Binder design against VirB7 from Cytophagales

The target is the type IV secretion system putative lipoprotein VirB7 from Cytophagales.

Target sequence: MKRILYILFFAAILSSCSKPEDAATIQNLNKEFISAWNNNDPDKVISYLAEDVQFLQGETHFSGKAEVADKWVKDTYTTIGDLKTNVVSTGADNAIAYEAGTFSVDVLPSGPDQLRGMGEGNFILLWKKSDNGEWKLSYAQLEGLPVQVKN

Starting minibinder: GREDFDGLPDLPPPYFDLLARAFRFFFPALYARVRAELPDGDAEEIVRRFARESSRARRFLRRAR

The two are predicted to dock like this:
Amino acid sequence: MKRILYILFFAAILSSCSKPEDAATIQNLNKEFISAWNNNDPDKVISYLAEDVQFLQGETHFSGKAEVADKWVKDTYTTIGDLKTNVVSTGADNAIAYEAGTFSVDVLPSGPDQLRGMGEGNFILLWKKSDNGEWKLSYAQLEGLPVQVKN
Amino acid sequence: GREDFDGLPDLPPPYFDLLARAFRFFFPALYARVRAELPDGDAEEIVRRFARESSRARRFLRRAR
């Protein structure tokens, strides 16, 4: 009786190391993050950033929420639209989760007679669960491919 | 025309406008620096500066046609 209870107790402890709700939560957070970009809502995008967030794109490195918010989000959100992702790798545990894959964007024209482009690239978005249980974006990496005229 | 010494061809002005806007999103730190150094620069001046200063930026630009 007591030995069977230990086995069931240990199995319960081991099975709680990874929760399905954390994976589903991160899928929804990534969708909401992408939607905020597509809705031209930089304040909503910024609300997802961890205080110590890191952003890498090639030779570009922005560090911390203030710099990432200013130099990535605010400086660039009007330049793109129709952000789409194709997730090729994902993983989650109770502290860290990620999605990685390919993305595409329209590069928006600056006026009615200007060209619309299409950009493509690879991405990773890494989330960390804070002490209060809230997931925040901790690391973002983009690697762009050459832009093409969409017309 | 012929290619510039930065390896970029002569392109119609709207293509340089597109490329400059793409740089703002894909190379934001380099864009900010070049913009500060060329505050009155047109799109072609800015794009050709990118190509001279970064091999990644130059490769990114040479496929825009």
């Amino acid at each position: 009786m007591k030995r069977i209870l230990y086995i069931l107790f240990f199995a319960a402890i081991l099975s709680s190391c990874s929760k399905p709700e954390d994976a589903a939560t991160i899928q929804n957070l990534n969708k909401e993050f992408i939607s905020a970009w597509n809705n031209n809502d930089p304040d909503k995008v910024i609300s997802y950033l961890a205080e110590d967030v890191q952003f890498l794109q090639g030779e570009t490195h922005f560090s911390g929420k203030a710099e990432v918010a200013d130099k990535w989000v605010k400086d660039t959100y009007t330049t793109i639209g129709d952000l789409k992702t194709n997730v090729v790798s994902t993983g989650a545990d109770n502290a860290i989760a990620y999605e990685a894959g390919t993305f595409s964007v329209d590069v928006l024209p600056s006026g009615p007679d200007q060209l619309r482009g299409m950009g493509e690239g690879n991405f990773i978005l890494l989330w960390k669960k804070s002490d209060n249980g809230e997931w925040k974006l901790s690391y973002a990496q983009l690697e762009g491919l050459p832009v093409q005229v969409k017309n | 025309g012929r290619e510039d010494f930065d390896g970029l061809p002569d392109l119609p002005p709207p293509y340089f406008d597109l490329l400059a806007r793409a740089f703002r999103f894909f190379f934001p730190a380099l864009y900010a620096r070049v913009r500060a150094e060329l505050p009155d620069g047109d799109a072609e001046e800015i794009v050709r500066r990118f190509a001279r200063e970064s091999s990644r930026a130059r490769r990114f630009l040479r496929r825009a046609r």

All structures and binding effects here are computational predictions, not experimental measurements.

Round 1. Phe25Leu is predicted to bind worse. In the parent, meaning the best design so far, Phe25 on the binder's first helix rests against target Ile80 and Leu142. With leucine there, no reliable binding arrangement emerges. Leucine is still hydrophobic, so the site probably needs the size and flat face of a phenyl ring too. The change is dropped.

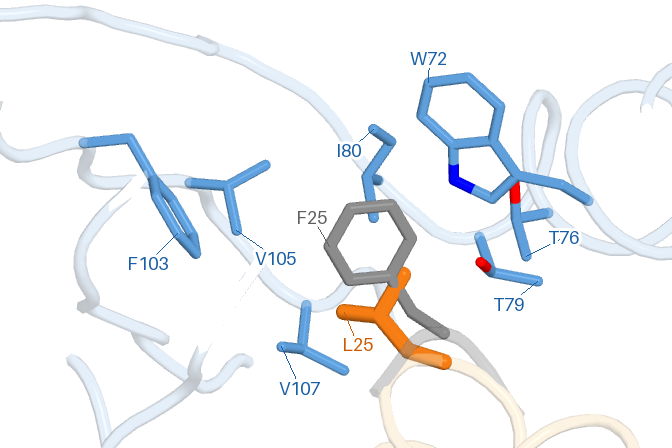
Phe25Leu near target Trp72, Ile80 and Phe103, with the old side chain in gray, the new one in orange and target residues in blue. Each close-up shows one of several predicted models, with close polar atoms joined by dashes; the text goes by what most predictions agree on, which may be fewer bonds.

Round 2. Pro28Asn is predicted to be harmful. Binder Pro28, in helix 2, lies against target Thr60 and Phe62, whereas the variant cannot be placed with confidence. Proline offers a nonpolar ring and restrains the backbone, and a flexible, polar asparagine plausibly fails at both jobs. The proline stays.

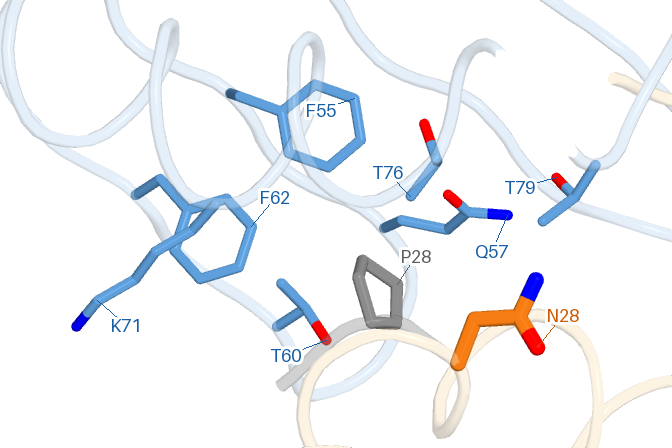
Pro28Asn, laid onto the parent's pose, near target Thr60 and Phe62.

Round 3. Arg24Gln is expected to give a stronger binder and becomes the parent. Like the arginine, this helix 1 glutamine hydrogen-bonds to the backbone of target Asp75 and touches Thr79, so the positive charge seems unnecessary. Meanwhile, binder Arg21 trades a hydrogen bond to the backbone of target Leu115 for one to that of Thr78, and gains contact with Thr79. A shorter, neutral neighbor may let Arg21 settle better.

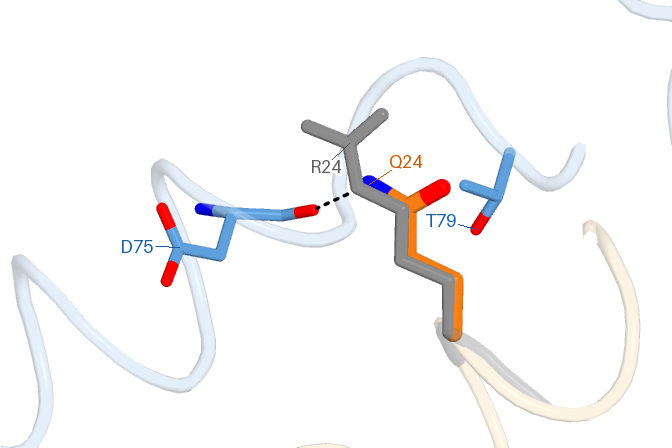
Arg24Gln beside target Asp75 and Thr79.

Round 4. Leu18Tyr/Glu53Arg is predicted to bind far better, and both changes are kept. On helix 1, Tyr18 retains leucine's contacts with target Val107, Leu115 and Gly117, gives up Val149, and adds a hydrogen bond to the Met118 backbone. Tyrosine suits such a spot, with a ring to cover nonpolar surface and a hydroxyl to reach the main chain. Binder Phe25 also gains a backbone hydrogen bond to target Gln57, while binder Pro14 leaves target Leu115. Position 53, in helix 3, makes no lasting contact either way. Tyr18 is thus the likelier cause, though it is not tested alone.

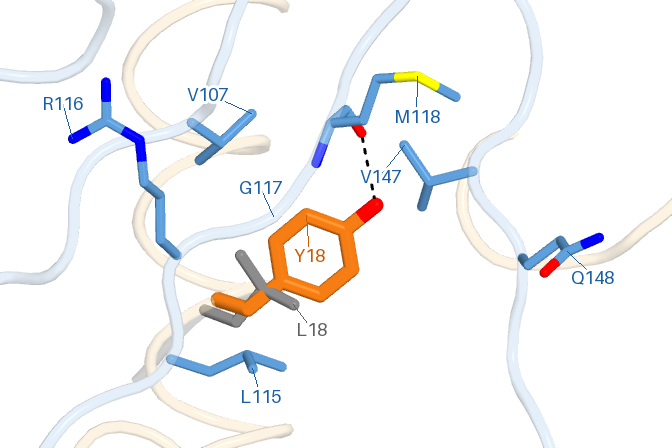
Leu18Tyr among target Val107, Leu115, Gly117 and Met118.

Round 5. Phe25Asp/Arg63Glu is expected to be a much weaker binder and is discarded. Binder Phe25 had been touching target Ile80, Phe103 and Leu142 and bonding to Gln57 through its backbone. Aspartate keeps none of this, and the binder docks differently. Glu63, in the binder's tail, loses only arginine's marginal contact with target Val147 and Gln148. The changes cannot be separated here, but a charge facing a hydrophobic patch is the obvious suspect.

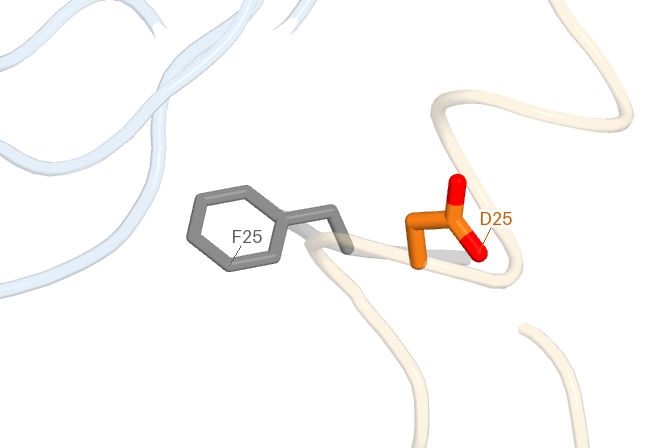
Phe25Asp, with the parent laid onto the new pose and no target residue near enough to draw.

Round 6. Pro9Asp/Arg63Gln is predicted to be helpful, making this the new parent. In the binder's opening loop, Pro9 only grazed target Asn151, and Asp9 has no stable contact. Gln63 settles against target Pro146, where arginine merely brushed Val147 and Gln148. Binder Arg56 also forms a salt bridge with target Glu59. The gain may come from a better-seated C-terminal end, but neither change can be credited individually.

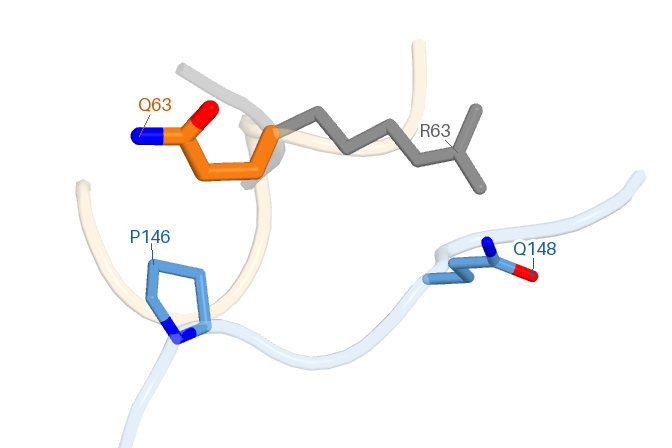
Arg63Gln next to target Pro146 and Gln148.

Round 7. Pro14Glu/Tyr15Ile is predicted to be harmless but no improvement, so the parent stands. Both positions are early in helix 1. Glu14 contacts target Leu115, where proline touched Gln114. Tyr15 lay against target Leu115, Val149 and Lys150 and hydrogen-bonded to the backbones of Gln148 and Lys150, while isoleucine only skims Leu115 and Val149. The bond from binder Phe25 to target Gln57 and the Arg56 salt bridge go too. These losses cost surprisingly little, suggesting that this edge of the interface is forgiving.

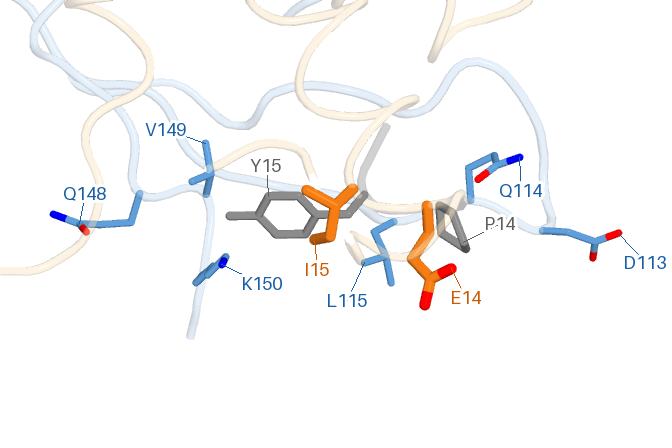
Pro14Glu/Tyr15Ile near target Gln114, Leu115, Val149 and Lys150.

Round 8. Phe26Trp/Leu61Phe is predicted to bind worse and is not kept. At the end of helix 1, Trp26 preserves the backbone hydrogen bond to target Gln57 and contacts with Phe103, Glu120 and Gly144, but loses Gly119. In helix 4, Phe61 touches target Val147 instead of leucine's Val149. Binder Pro14 and Ala22 lose contact with target Gln114 and Val107, respectively, and binder Tyr15 loses its bond to target Gln148. Either larger ring could be nudging the binder out of its fit.

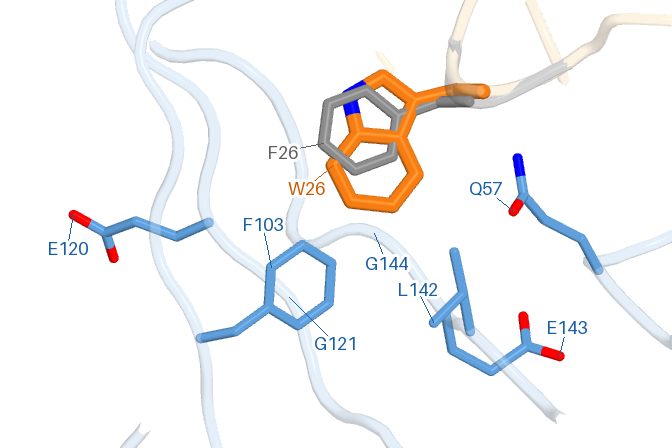
Phe26Trp near target Gln57, Phe103, Glu120 and Gly144.

Round 9. Tyr15Ile alone is predicted to leave binding about the same, and the parent is retained. Isoleucine keeps target Leu115 but gives up Val149, Lys150 and both of tyrosine's hydrogen bonds. Binder Pro14 leaves target Gln114, while binder Leu19 picks up target Val149 and binder Arg62 meets target Pro146. These new contacts may compensate, or the bonds to the target's tail may simply be worth little.

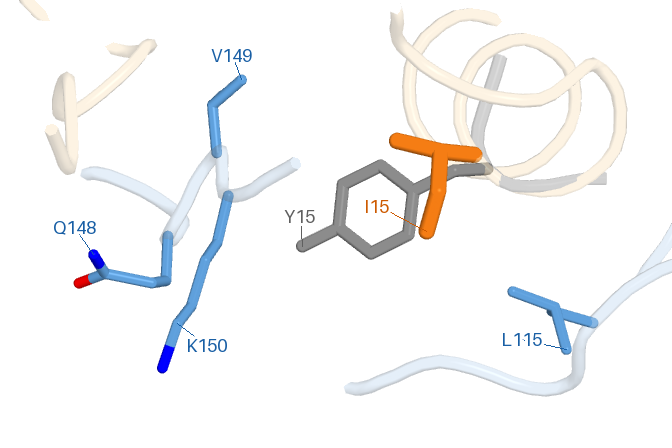
Tyr15Ile beside target Leu115, Gln148, Val149 and Lys150.

Round 10. Phe26Tyr is expected to make a weaker binder and is rejected. Tyrosine keeps the backbone bond to target Gln57 and contacts with Phe103 and Gly144, and even hydrogen-bonds to the Glu120 backbone. However, it loses phenylalanine's packing against Gly119 and Glu120, and binder Phe25 loses its bond to target Gln57. Glycines let a ring lie close against a strand, and both larger rings tried here lose Gly119. The fit is probably too snug for extra atoms, even ones that add a hydrogen bond.

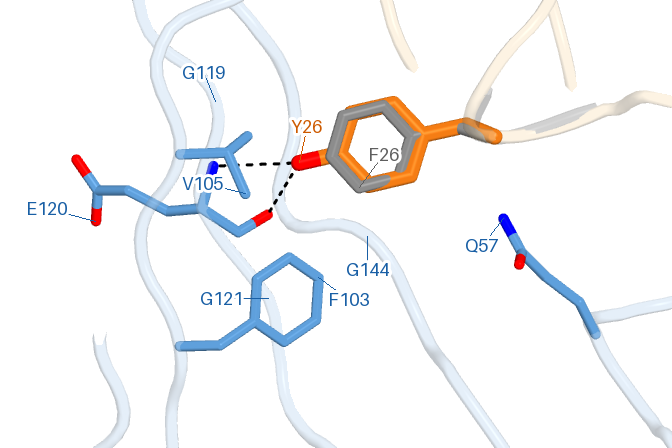
Phe26Tyr among target Phe103, Gly119, Glu120 and Gly144.

Round 11. Arg2Pro/Tyr15Ile/Phe50Met is predicted to bind better, and all three changes carry forward. Binder positions 2, in the opening loop, and 50, in helix 3, have no persistent target contact before or after. Ile15 sheds tyrosine's contacts, apart from a light touch on target Leu115, and binder Leu19 again takes up target Val149. Binder Pro14, Tyr18 and Phe25 lose their links to target Gln114, Leu115 and Gln57, respectively. The contacts do not explain the gain. Since Tyr15Ile alone was neutral, one or both of the other changes probably contribute, perhaps through the binder's own fold.

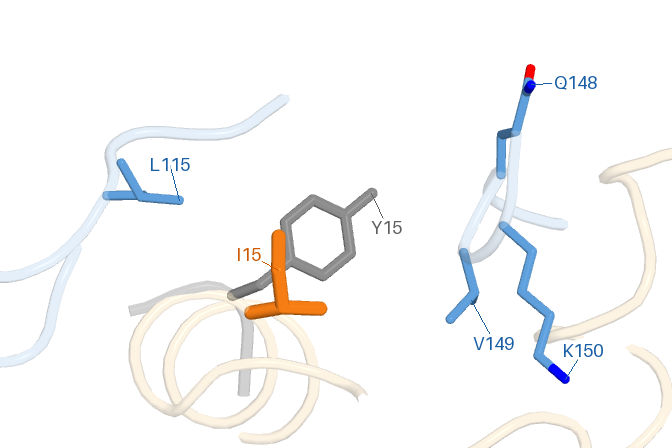
Tyr15Ile near target Leu115, Gln148, Val149 and Lys150.

Round 12. Phe25Asn is predicted to be very harmful and is dropped. The parent's ring sits against target Ile80, Phe103 and Leu142, while the variant finds no convincing placement. Asparagine is neutral, so avoiding a charge is not enough. A small polar group presumably leaves this hydrophobic site unfilled.

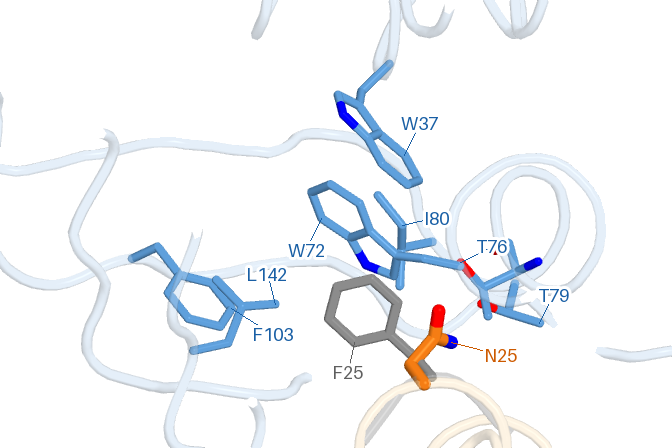
Phe25Asn, laid onto the parent's pose, near target Ile80, Phe103 and Leu142.

Round 13. Asp17Leu/Ala29Glu is predicted to bind much worse, leaving the parent in place. Binder Asp17, on helix 1, hydrogen-bonds to both the side chain and backbone of target Ser110 and touches Gln114. Binder Ala29, on helix 2, fits against target Thr60 and Phe62. The variant has no dependable pose. Leucine's side chain cannot make those bonds, and glutamate brings bulk and charge to a methyl group's spot, so either could be responsible.

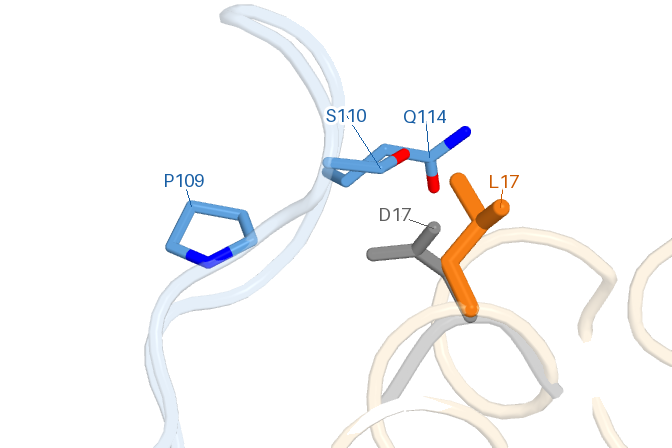
Asp17Leu, laid onto the parent's pose, by target Pro109, Ser110 and Gln114.

Round 14. Leu19Phe/Arg59Ala/Phe60Asn is expected to be a far weaker binder and is set aside. In helix 4, Phe60 covered target Gly144, Leu145, Pro146 and Val147, with a backbone-to-backbone hydrogen bond to Val147, and Arg59 just reached target Pro146. Neither replacement holds a contact. The binder shifts, and position 19 moves from target Val149 to Ile124. Binder Leu11, Phe25 and Arg56 also lose target Val149, Phe103 and Glu59, respectively. Removing the Phe60 ring is the likeliest cause, although it is not isolated.

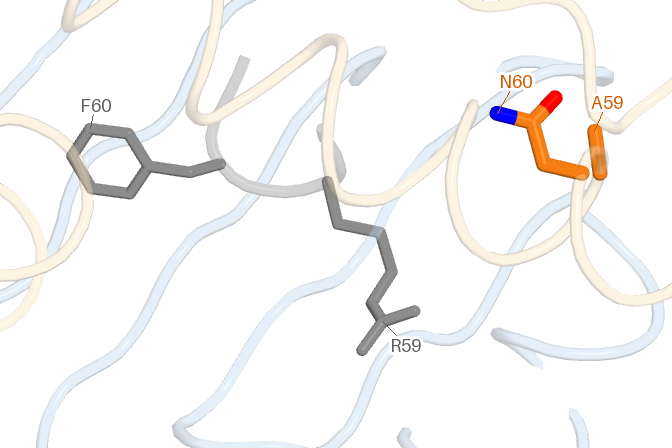
Arg59Ala/Phe60Asn, with the parent laid onto the new pose and no target residue near enough to draw.

Round 15. Pro28Ser is predicted to be strongly harmful, so proline remains. Binder Pro28 rests on target Phe62, and with serine the binder's position becomes uncertain. As with asparagine, a polar, more flexible residue seems unable to replace proline's packing and its shaping of the start of helix 2.

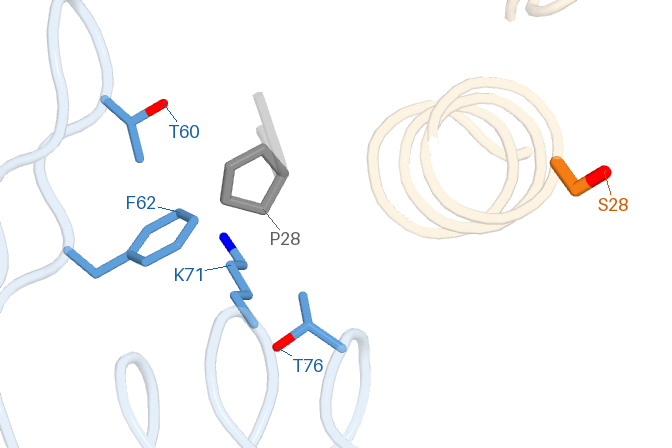
Pro28Ser, laid onto the parent's pose, near target Thr60 and Phe62.

Round 16. Asp17Leu/Phe60Ile/Ala64Thr is predicted to bind far worse and is not adopted. Binder Leu17 loses aspartate's contacts with target Ser110 and Gln114, and the binder docks in another way. Ile60 leaves the target's Gly144 to Val147 stretch for Asp93, Ile96 and Tyr98. Thr64, in the binder's tail, grazes target Thr90, where alanine had no stable partner. These new contacts likely just reflect the displacement. Positions 17 and 60 are both suspects, and their effects cannot be separated.

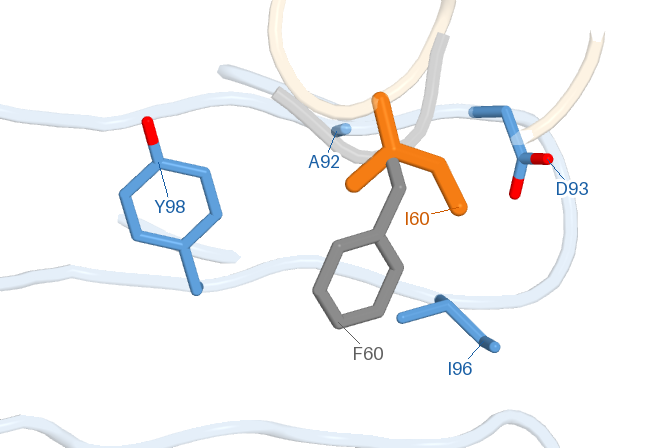
Phe60Ile near target Asp93, Ile96 and Tyr98, with the parent laid onto the new pose.

Round 17. Phe25Tyr is expected to give a much weaker binder and is discarded. Binder Phe25 nestles against target Ile80, Phe103 and Leu142, yet adding one hydroxyl leaves no trustworthy complex. The site probably has neither room nor a bonding partner for that group. Together with leucine, aspartate and asparagine, this points to a need for a large, fully nonpolar ring.

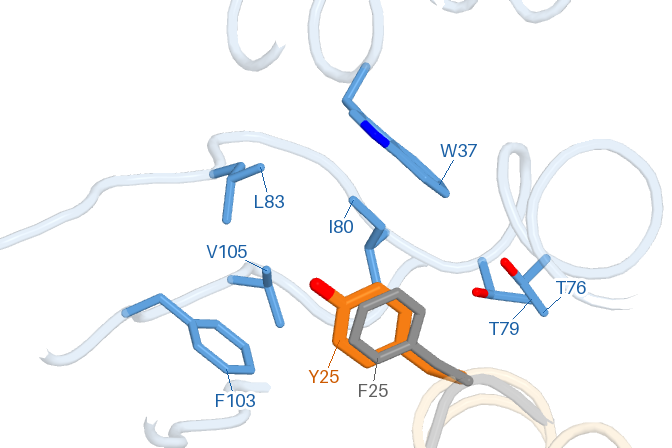
Phe25Tyr, laid onto the parent's pose, near target Trp37, Ile80 and Phe103.

The best design overall comes from round 11 and carries Arg2Pro/Pro9Asp/Tyr15Ile/Leu18Tyr/Arg24Gln/Phe50Met/Glu53Arg/Arg63Gln. It is predicted to bind far better than the start, with a confidently modelled interface.

Final sequence: GPEDFDGLDDLPPPIFDYLARAFQFFFPALYARVRAELPDGDAEEIVRRMARRSSRARRFLRQAR

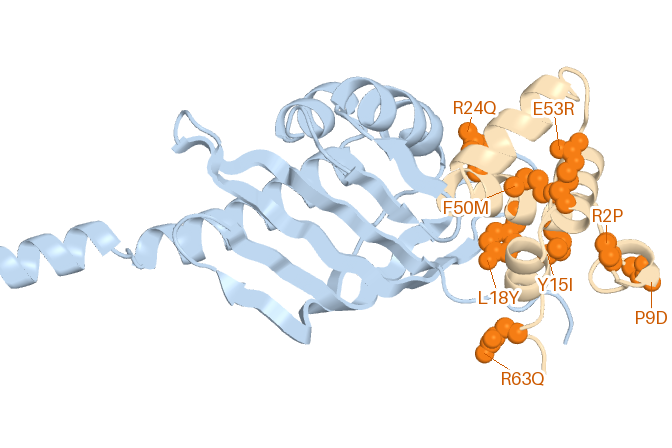
The final complex, with the target in pale blue, the binder in pale orange and side chains that differ from the start as orange spheres.

For this target, the predictions favor a hydrophobic core of binder Phe25 against target Ile80, Phe103 and Leu142, and binder Phe26 against target Phe103, Gly119 and Gly144. They also favor keeping binder Pro28 on target Phe62. Binder Phe60 along target Gly144 to Val147, and a small Ala29 by target Thr60 and Phe62, look worth preserving, though both were only changed alongside other positions.

Around that core, the predictions favor side chains that hydrogen-bond to the target's backbone: binder Tyr18 to Met118, Gln24 to Asp75, Arg21 to Thr78 and Leu108, and Asp17 to Ser110. Of these, only Gln24 is supported by a single change. Binder position 15 accepts tyrosine or isoleucine. What to avoid, by these predictions, is a smaller or more polar residue at 25, a larger ring at 26, and a flexible polar residue at 28.